Q: The target is a C-type lectin-like protein from Haliotis rubra.

Target sequence: MKNVVDNRSGVSSTAECAGSGKGLRHFGFSILFHLNCSGANRIYSPIEDMCIEVMTTTKPWPKADSTCKIRGGRLIVADSERKFNFIKTTLQESAVWRTTNYWIGLSDEPVANGIFIWSDGTRASYTNWIPGEGKSATEFCVEMVRSRDYQWNDNPCWAPLRFICEYT

Starting minibinder: MSFFSEETLERVLAQAPSGDLYELRDALMALIREYGDEASAADYQAAFNESLARLKARPNYSETGEAYRRRLA

Modelled complex:
């Protein structure tokens, strides 16, 4: 059950229950997540219970990573087909966002040769590589490629791309 | 035309003492974090190309990551 926290707002008195940091009801907690997700480039996923922010400036991967961290989040962790499809659909529904490629929070970590690590420190098990990609020793940060149905490509980490932050 | 000085490139290569590509990649990521927007993508590409060429010229050059992972463990 997404957007299930241990709060239950069975009675949906409105968010004027004072924008208090403490939801008085289940709906109050939902509003707190939505308030964190109210920016123009932010989209809330109730199924994943997360907020994503589409960053339309371009940065090399390490700066994209630190930008998301400074903002209190991380580069997007697209570690399931469901989460990937949410991201893809979100990008495709905007004329501005569907025009180019995006960094995601995946890079080749030297802990185990050939194993990519997400920005949350977990090893990648779900993958969505463009067939034949993901094996370069010199291109080791991962992008979603618009022209390939947002499938993944390993790319030089210094390339300036748009990127996606997630907040949970 | 090189944005990064010879001293900076030698510092980057010194961070890959085992001659391993993965050590170099980590050093380059640190360089990007250090300089950010002060250097362009072309500057970073040039630094990577030059440092990789020098790394490959070493007798201990490797692409396996094994030596790097041992140092991290």
């Amino acid at each position: 059950m997404k957007n299930v926290v241990d709060n239950r707002s069975g009675v949906s008195s409105t968010a004027e229950c004072a924008g208090s940091g403490k939801g008085l009801r289940h709906f109050g907690f939902s509003i707190l997540f939505h308030l964190n997700c109210s920016g123009a480039n932010r989209i809330y996923s109730p199924i994943e219970d997360m907020c994503i922010e589409v960053m339309t400036t371009t940065k090399p991967w390490p700066k994209a990573d630190s930008t998301c961290k400074i903002r209190g989040g991380r580069l997007i962790v697209a570690d399931s087909e469901r989460k990937f499809n949410f991201i893809k659909t979100t990008l495709q529904e905007s004329a501005v966002w569907r025009t180019t490629n995006y960094w995601i929070g995946l890079s080749d970590e030297p802990v185990a040769n050939g194993i990519f690590i997400w920005s949350d420190g977990t090893r990648a098990s779900y993958t969505n590589w463009i067939p034949g990609e993901g094996k370069s020793a010199t291109e080791f940060c991962v992008e979603m490629v618009r022209s390939r149905d947002y499938q993944w490509n390993d790319n030089p980490c210094w390339a300036p791309l748009r990127f996606i932050c997630e907040y949970t | 035309m090189s944005f990064f000085s010879e001293e900076t490139l030698e510092r980057v290569l010194a961070q890959a003492p085992s001659g391993d590509l993965y050590e170099l990649r980590d050093a380059l990521m640190a360089l990007i974090r250090e300089y950010g927007d002060e250097a362009s993508a072309a500057d970073y590409q040039a630094a990577f190309n030059e440092s990789l060429a020098r790394l490959k010229a070493r007798p201990n050059y490797s692409e396996t990551g094994e030596a790097y992972r041992r140092r991290l463990a």

A: All structures and outcomes here are computed rather than measured, with each change judged by how a model scores the predicted interface.

Q: What happens with Arg33→Phe, Phe48→Tyr and Glu63→Met in the binder?

A: Arg33 rests against target Pro62, Phe48 lies on target Thr138 and Trp158, and Glu63 has no consistent partner. The variant ranks far worse than the start, which remains the current lead. It cannot be placed reliably on the target, so no contacts reveal which substitution is responsible.

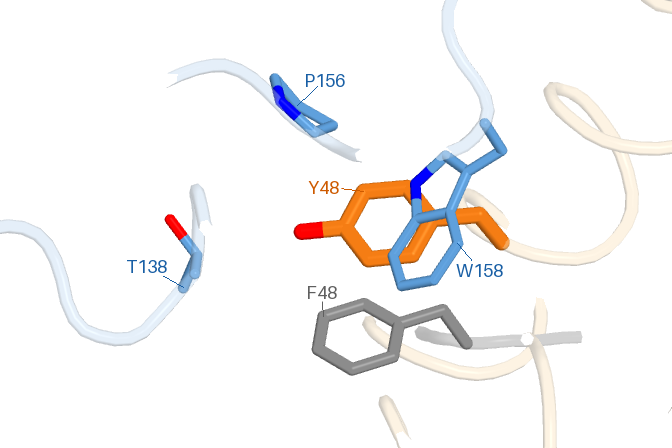
Phe48→Tyr is shown with target Thr138, Pro156 and Trp158, the old side chain in gray, the new in orange and target residues in blue. In every panel, a dashed line is a polar contact in that particular model; some don't hold up in repeat predictions, and the text doesn't count them.

Q: What about Arg25→Leu, Ala41→Asp and Phe48→Leu?

A: Arg25, in helix 2, forms a salt bridge with target Asp108, hydrogen-bonds to the target backbone at Asp108 and Ala137, and touches target Phe140. Ala41 meets target Pro160, and Phe48 target Thr138 and Trp158. This variant is far inferior by the score. Its placement is uncertain, but leucine cannot make arginine's polar bonds, which may contribute.

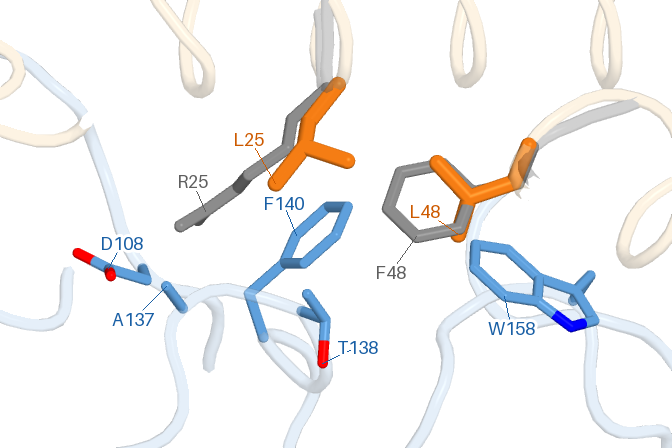
Arg25→Leu and Phe48→Leu are overlaid on the lead's pose near target Asp108, Phe140 and Trp158.

Q: And Arg25→Leu with Ile32→Leu and Leu72→Ser?

A: Arg25 pairs with target Asp108, Ile32 sits against target Pro60, Pro62 and Trp158, and Leu72 grazes target Pro110. The set is predicted to be very harmful. No dependable binding mode emerges, and the lost arginine is again a suspect.

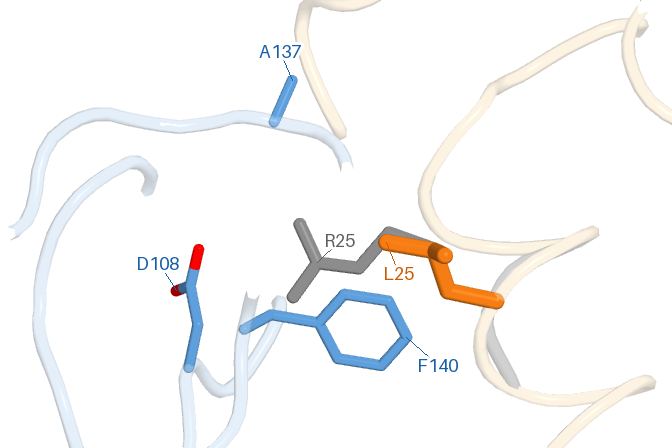
Arg25→Leu is overlaid on the lead's pose beside target Asp108, Ala137 and Phe140.

Q: How do Arg25→Lys, Phe48→Tyr and Leu72→Phe fare?

A: The old residues meet target Asp108, Trp158 and, faintly, Pro110, respectively. The variant ranks far worse and has no settled position. Lysine keeps the charge but lacks arginine's branched hydrogen-bonding group, so charge alone may be insufficient, although the other substitutions cloud that reading.

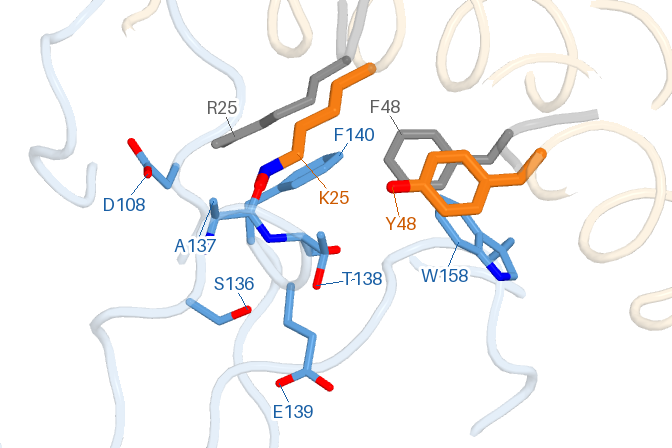
Arg25→Lys and Phe48→Tyr appear with target Asp108, Thr138, Phe140 and Trp158.

Q: What follows from Leu52→Phe, Tyr61→Pro and Thr64→Asp?

A: Leu52, in helix 3, just brushes target Thr138, while the other two are loop residues without lasting contacts. The variant is inferior by the score. Phe52 settles against target Thr138 and binder Tyr22 reaches target Asp108, but binder Arg25 loses its hydrogen bond to target Ala137, and binder Met29 leaves target Phe140. Those losses may outweigh the gains.

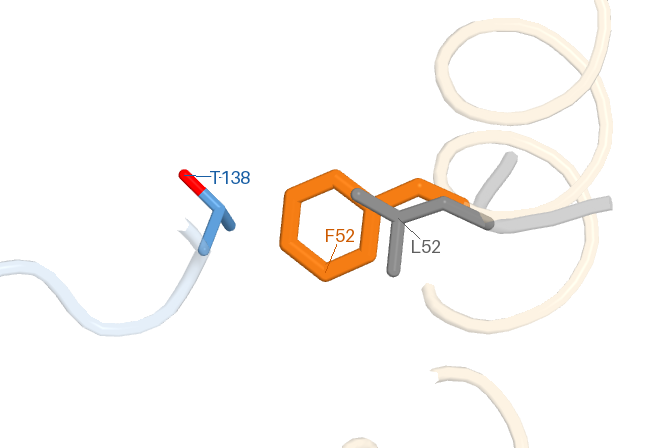
Leu52→Phe is shown beside target Thr138.

Q: What about Ile32→Met with Glu66→Tyr?

A: Ile32 touches target Pro60, Pro62 and Trp158, and Glu66, in helix 4, has no regular partner. The pair ranks worse. Met32 trades target Pro60 for Cys157, and Tyr66 stays unengaged. Binder Met29 gains target Glu109, and binder Arg33 forms a salt bridge with target Asp65. These contacts do not explain the decline.

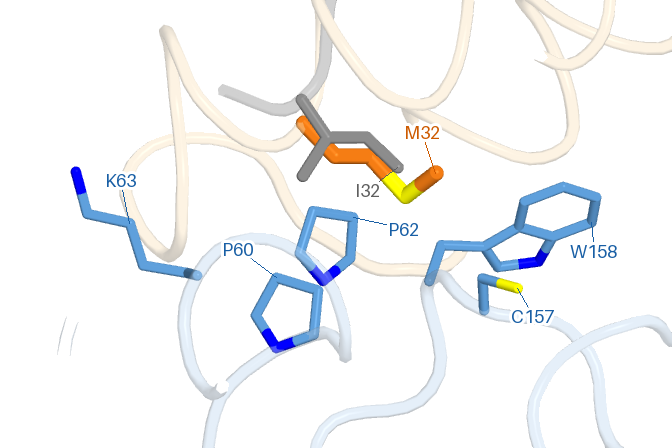
Ile32→Met appears among target Pro60, Pro62, Cys157 and Trp158.

Q: And Arg33→Glu with Phe48→His?

A: Arg33 lies on target Pro62, and Phe48 on target Thr138 and Trp158. The substitutions are predicted to be very harmful, leaving no trustworthy arrangement. Glutamate might be repelled by target Asp65, and the smaller, more polar histidine might cover the target tryptophan poorly.

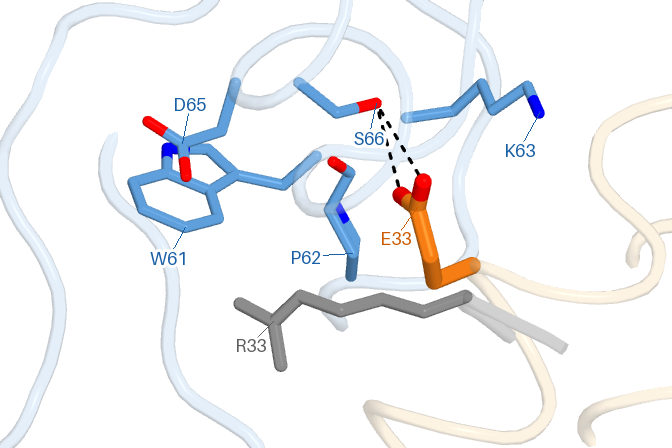
Arg33→Glu is shown near target Pro62, Lys63 and Asp65.

Q: What do Phe48→Tyr, Tyr68→Phe and Leu72→Phe do?

A: Phe48 contacts target Thr138 and Trp158. In helix 4, Tyr68 leans on target Pro110, which Leu72 only skims. The variant ranks worse. Tyr48 and Phe68 keep the same partners, Phe72 covers target Pro110 and Val111, and binder Arg33 gains a backbone hydrogen bond to target Lys63. The contacts offer no clear cause.

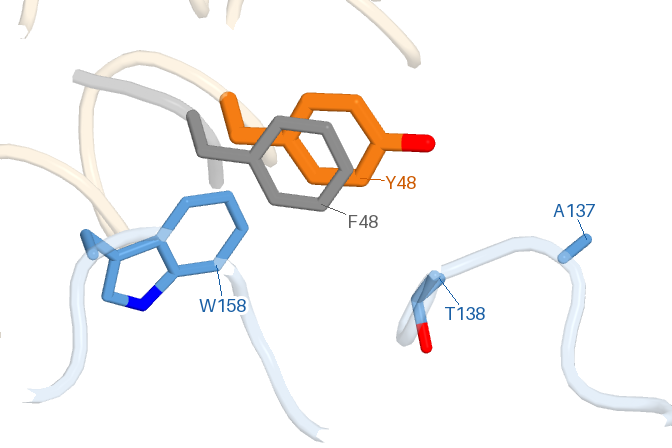
Phe48→Tyr appears with target Ala137, Thr138 and Trp158.

Q: How about Ala41→Met, Tyr44→Asn and Leu52→Gly?

A: These helix 3 residues touch target Pro160, Trp158 and, lightly, Thr138, respectively. The variant is far inferior by the score, and its docking is unresolved. Asparagine removes an aromatic neighbor of target Trp158, and glycine tends to loosen helices, so either could matter.

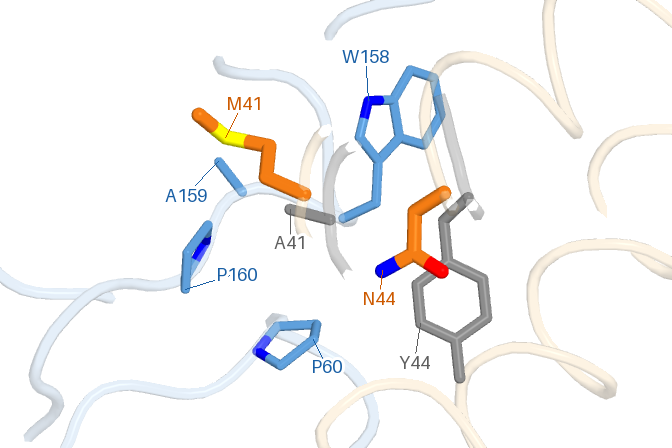
Ala41→Met and Tyr44→Asn are shown near target Pro60, Trp158 and Pro160.

Q: What happens with Arg25→Gln, Tyr44→Leu and Leu52→Pro?

A: Arg25 bridges to target Asp108, Tyr44 flanks target Trp158, and Leu52 grazes target Thr138. This variant ranks far worse, with no reliable placement. A lost charge, a lost ring and a proline inside a helix are all plausible causes.

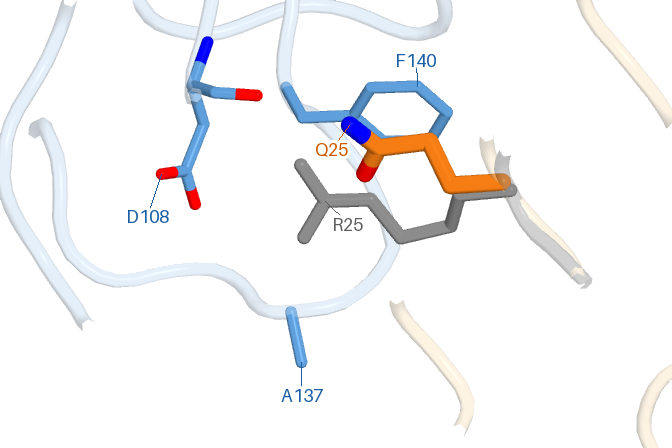
Arg25→Gln is overlaid on the lead's pose with target Asp108, Ala137 and Phe140.

Q: And Ala41→Phe, Glu63→Ile and Arg69→Tyr?

A: Ala41 meets target Pro160, and Glu63 has no stable contact. Arg69 hydrogen-bonds to the backbone of target Pro110 and lies along target Pro110, Val111 and Asn113. The set is predicted to be harmful. Phe41 spreads across target Trp158, Ala159 and Pro160, Ile63 brushes target Asn113, and Tyr69 bonds to the target backbone at Val111 and Ala112. However, binder Arg25 loses its bond to target Ala137 and binder Met29 loses target Phe140, suggesting that helix 2 sits less well.

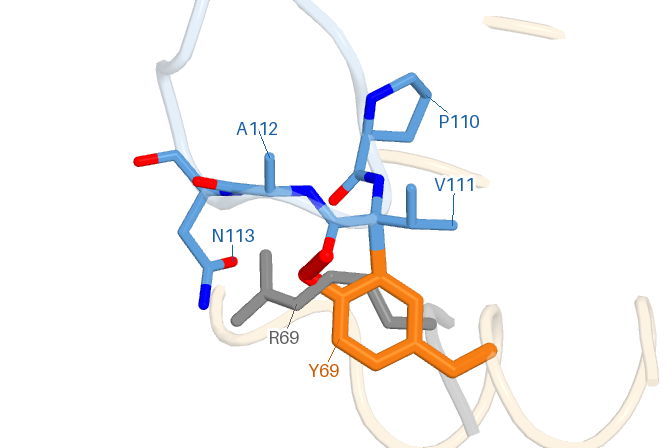
Arg69→Tyr appears beside target Pro110, Val111, Ala112 and Asn113.

Q: What about Arg25→Leu with Ile32→Met?

A: Arg25 bonds to target Asp108 and Ala137, while Ile32 contacts target Pro60, Pro62 and Trp158. The pair ranks far worse, so the start is still the current lead. No convincing complex forms in the model. Since the earlier Met32 variant keeps its place on the target, losing arginine is the likelier cause.

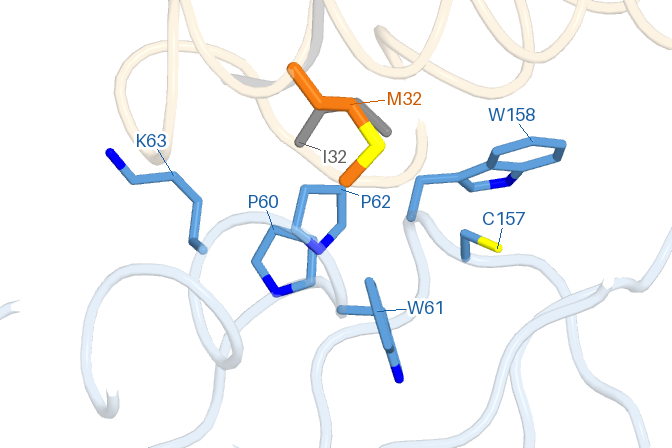
Ile32→Met is overlaid on the lead's pose among target Pro60, Pro62, Cys157 and Trp158.

Q: How do Arg33→Tyr, Gln45→Glu and Glu63→Asp fare?

A: Arg33 rests on target Pro62, Gln45 touches and hydrogen-bonds to target Trp158, and Glu63 lacks a steady partner. The variant is superior by the score and becomes the current lead. Tyr33 keeps target Pro62 and hydrogen-bonds to target Asp65. Glu45 stays against target Trp158 without the hydrogen bond, binder Ala41 joins it there, and Asp63 remains unengaged. Tyrosine may suit this spot by offering a ring to proline and a hydroxyl to aspartate, though its effect is not isolated.

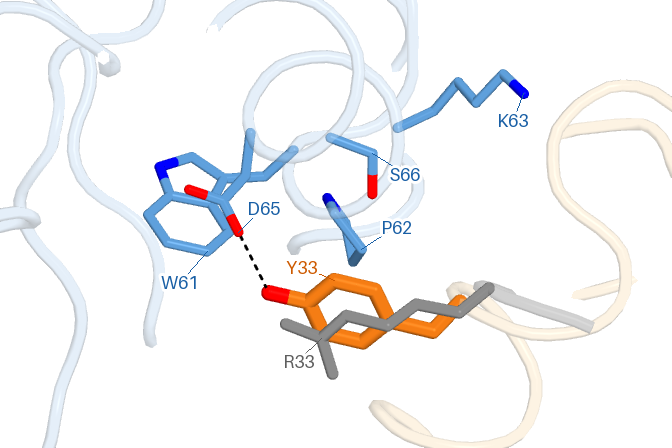
Arg33→Tyr is shown near target Pro62, Lys63 and Asp65.

Q: What follows from Asp26→Arg, Ile32→Met and Phe48→Trp?

A: In the current lead, Asp26 skims target Pro110, Ile32 meets target Pro60, Pro62, Cys157 and Trp158, and Phe48 meets target Thr138 and Trp158. The variant ranks better, and all three substitutions carry forward. Arg26 forms a salt bridge with target Glu109, Met32 keeps every partner except target Pro60, and Trp48 offers a larger ring to the same neighbors. Reversing the charge near an acidic loop plausibly helps. Met32 also occurs in variants that rank worse, so its own value is unclear.

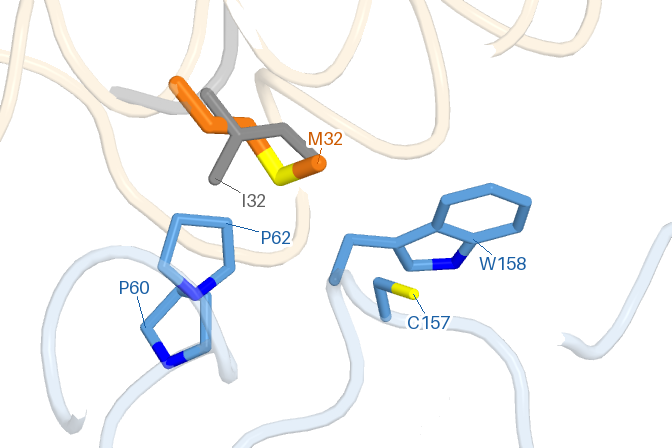
Ile32→Met appears with target Pro60, Pro62, Cys157 and Trp158.

Q: And Leu21→Met with Glu45→Phe?

A: Leu21 now only grazes target Ala137, and Glu45 lies against target Trp158. The pair is predicted to be helpful, making this the current lead. Met21 remains marginal, Phe45 sits on target Trp158, and binder Arg69 gains a hydrogen bond to the backbone of target Ala112. An aromatic ring probably suits tryptophan better than a carboxylate does, although the two substitutions are not separated.

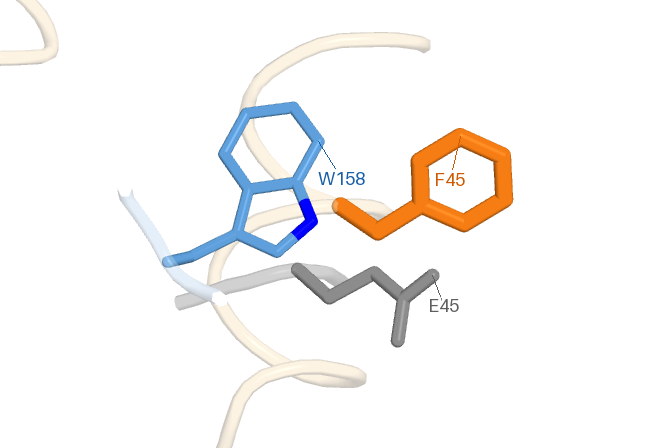
Glu45→Phe is shown beside target Trp158.

Q: What do Arg25→Ile, Arg26→His and Asp37→Tyr do?

A: The old residues form salt bridges with target Asp108, Glu109 and Lys59, respectively, and Asp37, in a loop, also touches target Lys63. The variant is far inferior by the score. It has no dependable position, possibly because all those charge pairs are removed or weakened together.

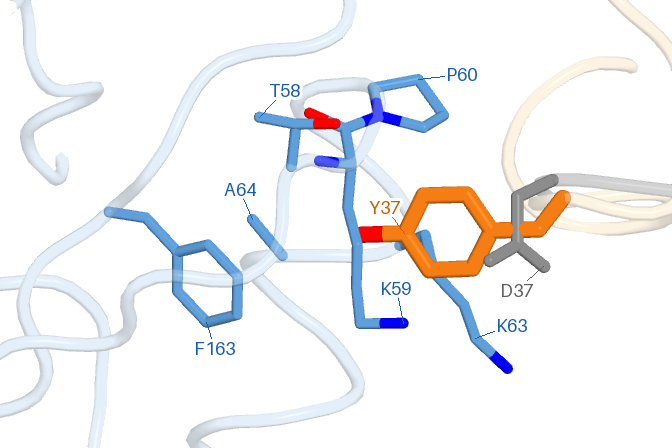
Asp37→Tyr is overlaid on the lead's pose near target Lys59, Pro60 and Lys63.

Q: How about Met21→Ala, Phe45→Pro and Arg69→Val?

A: Met21 brushes target Ala137, Phe45 covers target Trp158, and Arg69 bonds to the backbone of target Ala112. The variant ranks far worse. Ala21 has no lasting contact, Pro45 still meets target Trp158, and Val69 only skims target Val111. Binder Ala41 shifts from target Trp158 to Pro160. Proline may distort helix 3, and valine's side chain cannot replace the hydrogen bond.

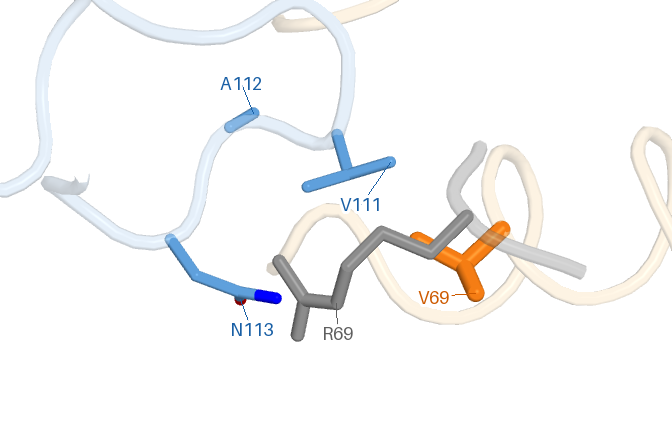
Arg69→Val appears with target Val111, Ala112 and Asn113.

Q: What happens with Tyr22→Gln, Met29→Leu and Phe45→Leu?

A: Tyr22 rests on target Ala112, Met29 spans target Trp61, Pro62, Glu109, Phe140 and Cys157, and Phe45 meets target Trp158. The set is predicted to be very harmful. Gln22 grazes target Pro110 and Asn113, Leu29 retains only target Cys157, and Leu45 stays on target Trp158. Binder Tyr68 and Arg69 lose target Ala112, despite new contacts elsewhere, such as binder Trp48 with target Thr138. Branched leucine may lack the reach of methionine at position 29, though all three substitutions could contribute.

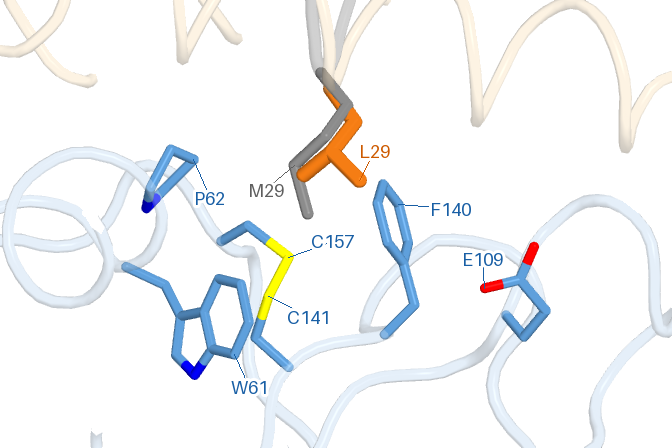
Met29→Leu is shown among target Trp61, Pro62, Glu109, Phe140 and Cys157.

Q: Which design ranks best overall?

A: It is the current lead, carrying Leu21→Met, Asp26→Arg, Ile32→Met, Arg33→Tyr, Gln45→Phe, Phe48→Trp and Glu63→Asp. It ranks far better than the start, and its interface is predicted with confidence.

Final sequence: MSFFSEETLERVLAQAPSGDMYELRRALMALMYEYGDEASAADYFAAWNESLARLKARPNYSDTGEAYRRRLA

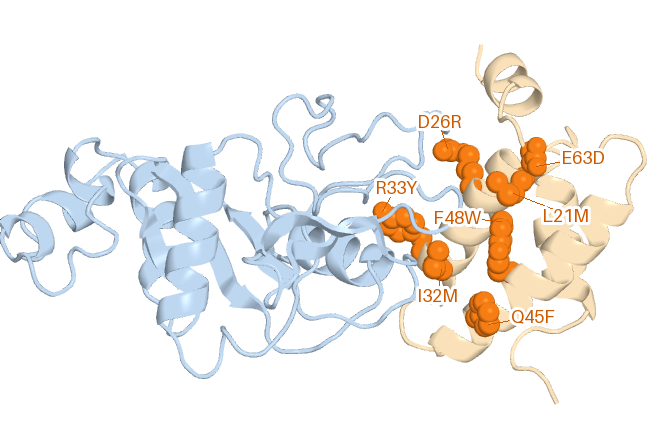
The final complex shows the target in pale blue and the binder in pale orange, with side chains that differ from the start as orange spheres.

Q: What does this target want from a binder?

A: The predictions favor arginines at binder positions 25 and 26, facing target Asp108 and Glu109, and an aspartate at 37 opposite target Lys59. They favor a long, flexible methionine at 29, reaching among target Trp61, Pro62, Phe140 and Cys157, and a tyrosine at 33 spanning target Pro62 and Asp65.

Around target Trp158, they favor a hydrophobic shell of binder Leu28, Met32 and Ala41 with the aromatic Tyr44, Phe45 and Trp48. At target Ala112, binder Tyr22 and Tyr68 supply rings while Arg69 bonds to the target backbone.

They disfavor replacing binder Arg25, since every variant that does so ranks far worse, even with lysine. More tentatively, they disfavor leucine at 29, smaller side chains at 44 and 48, and proline or glycine within helix 3. Because substitutions always come in groups, these preferences are inferred from combinations.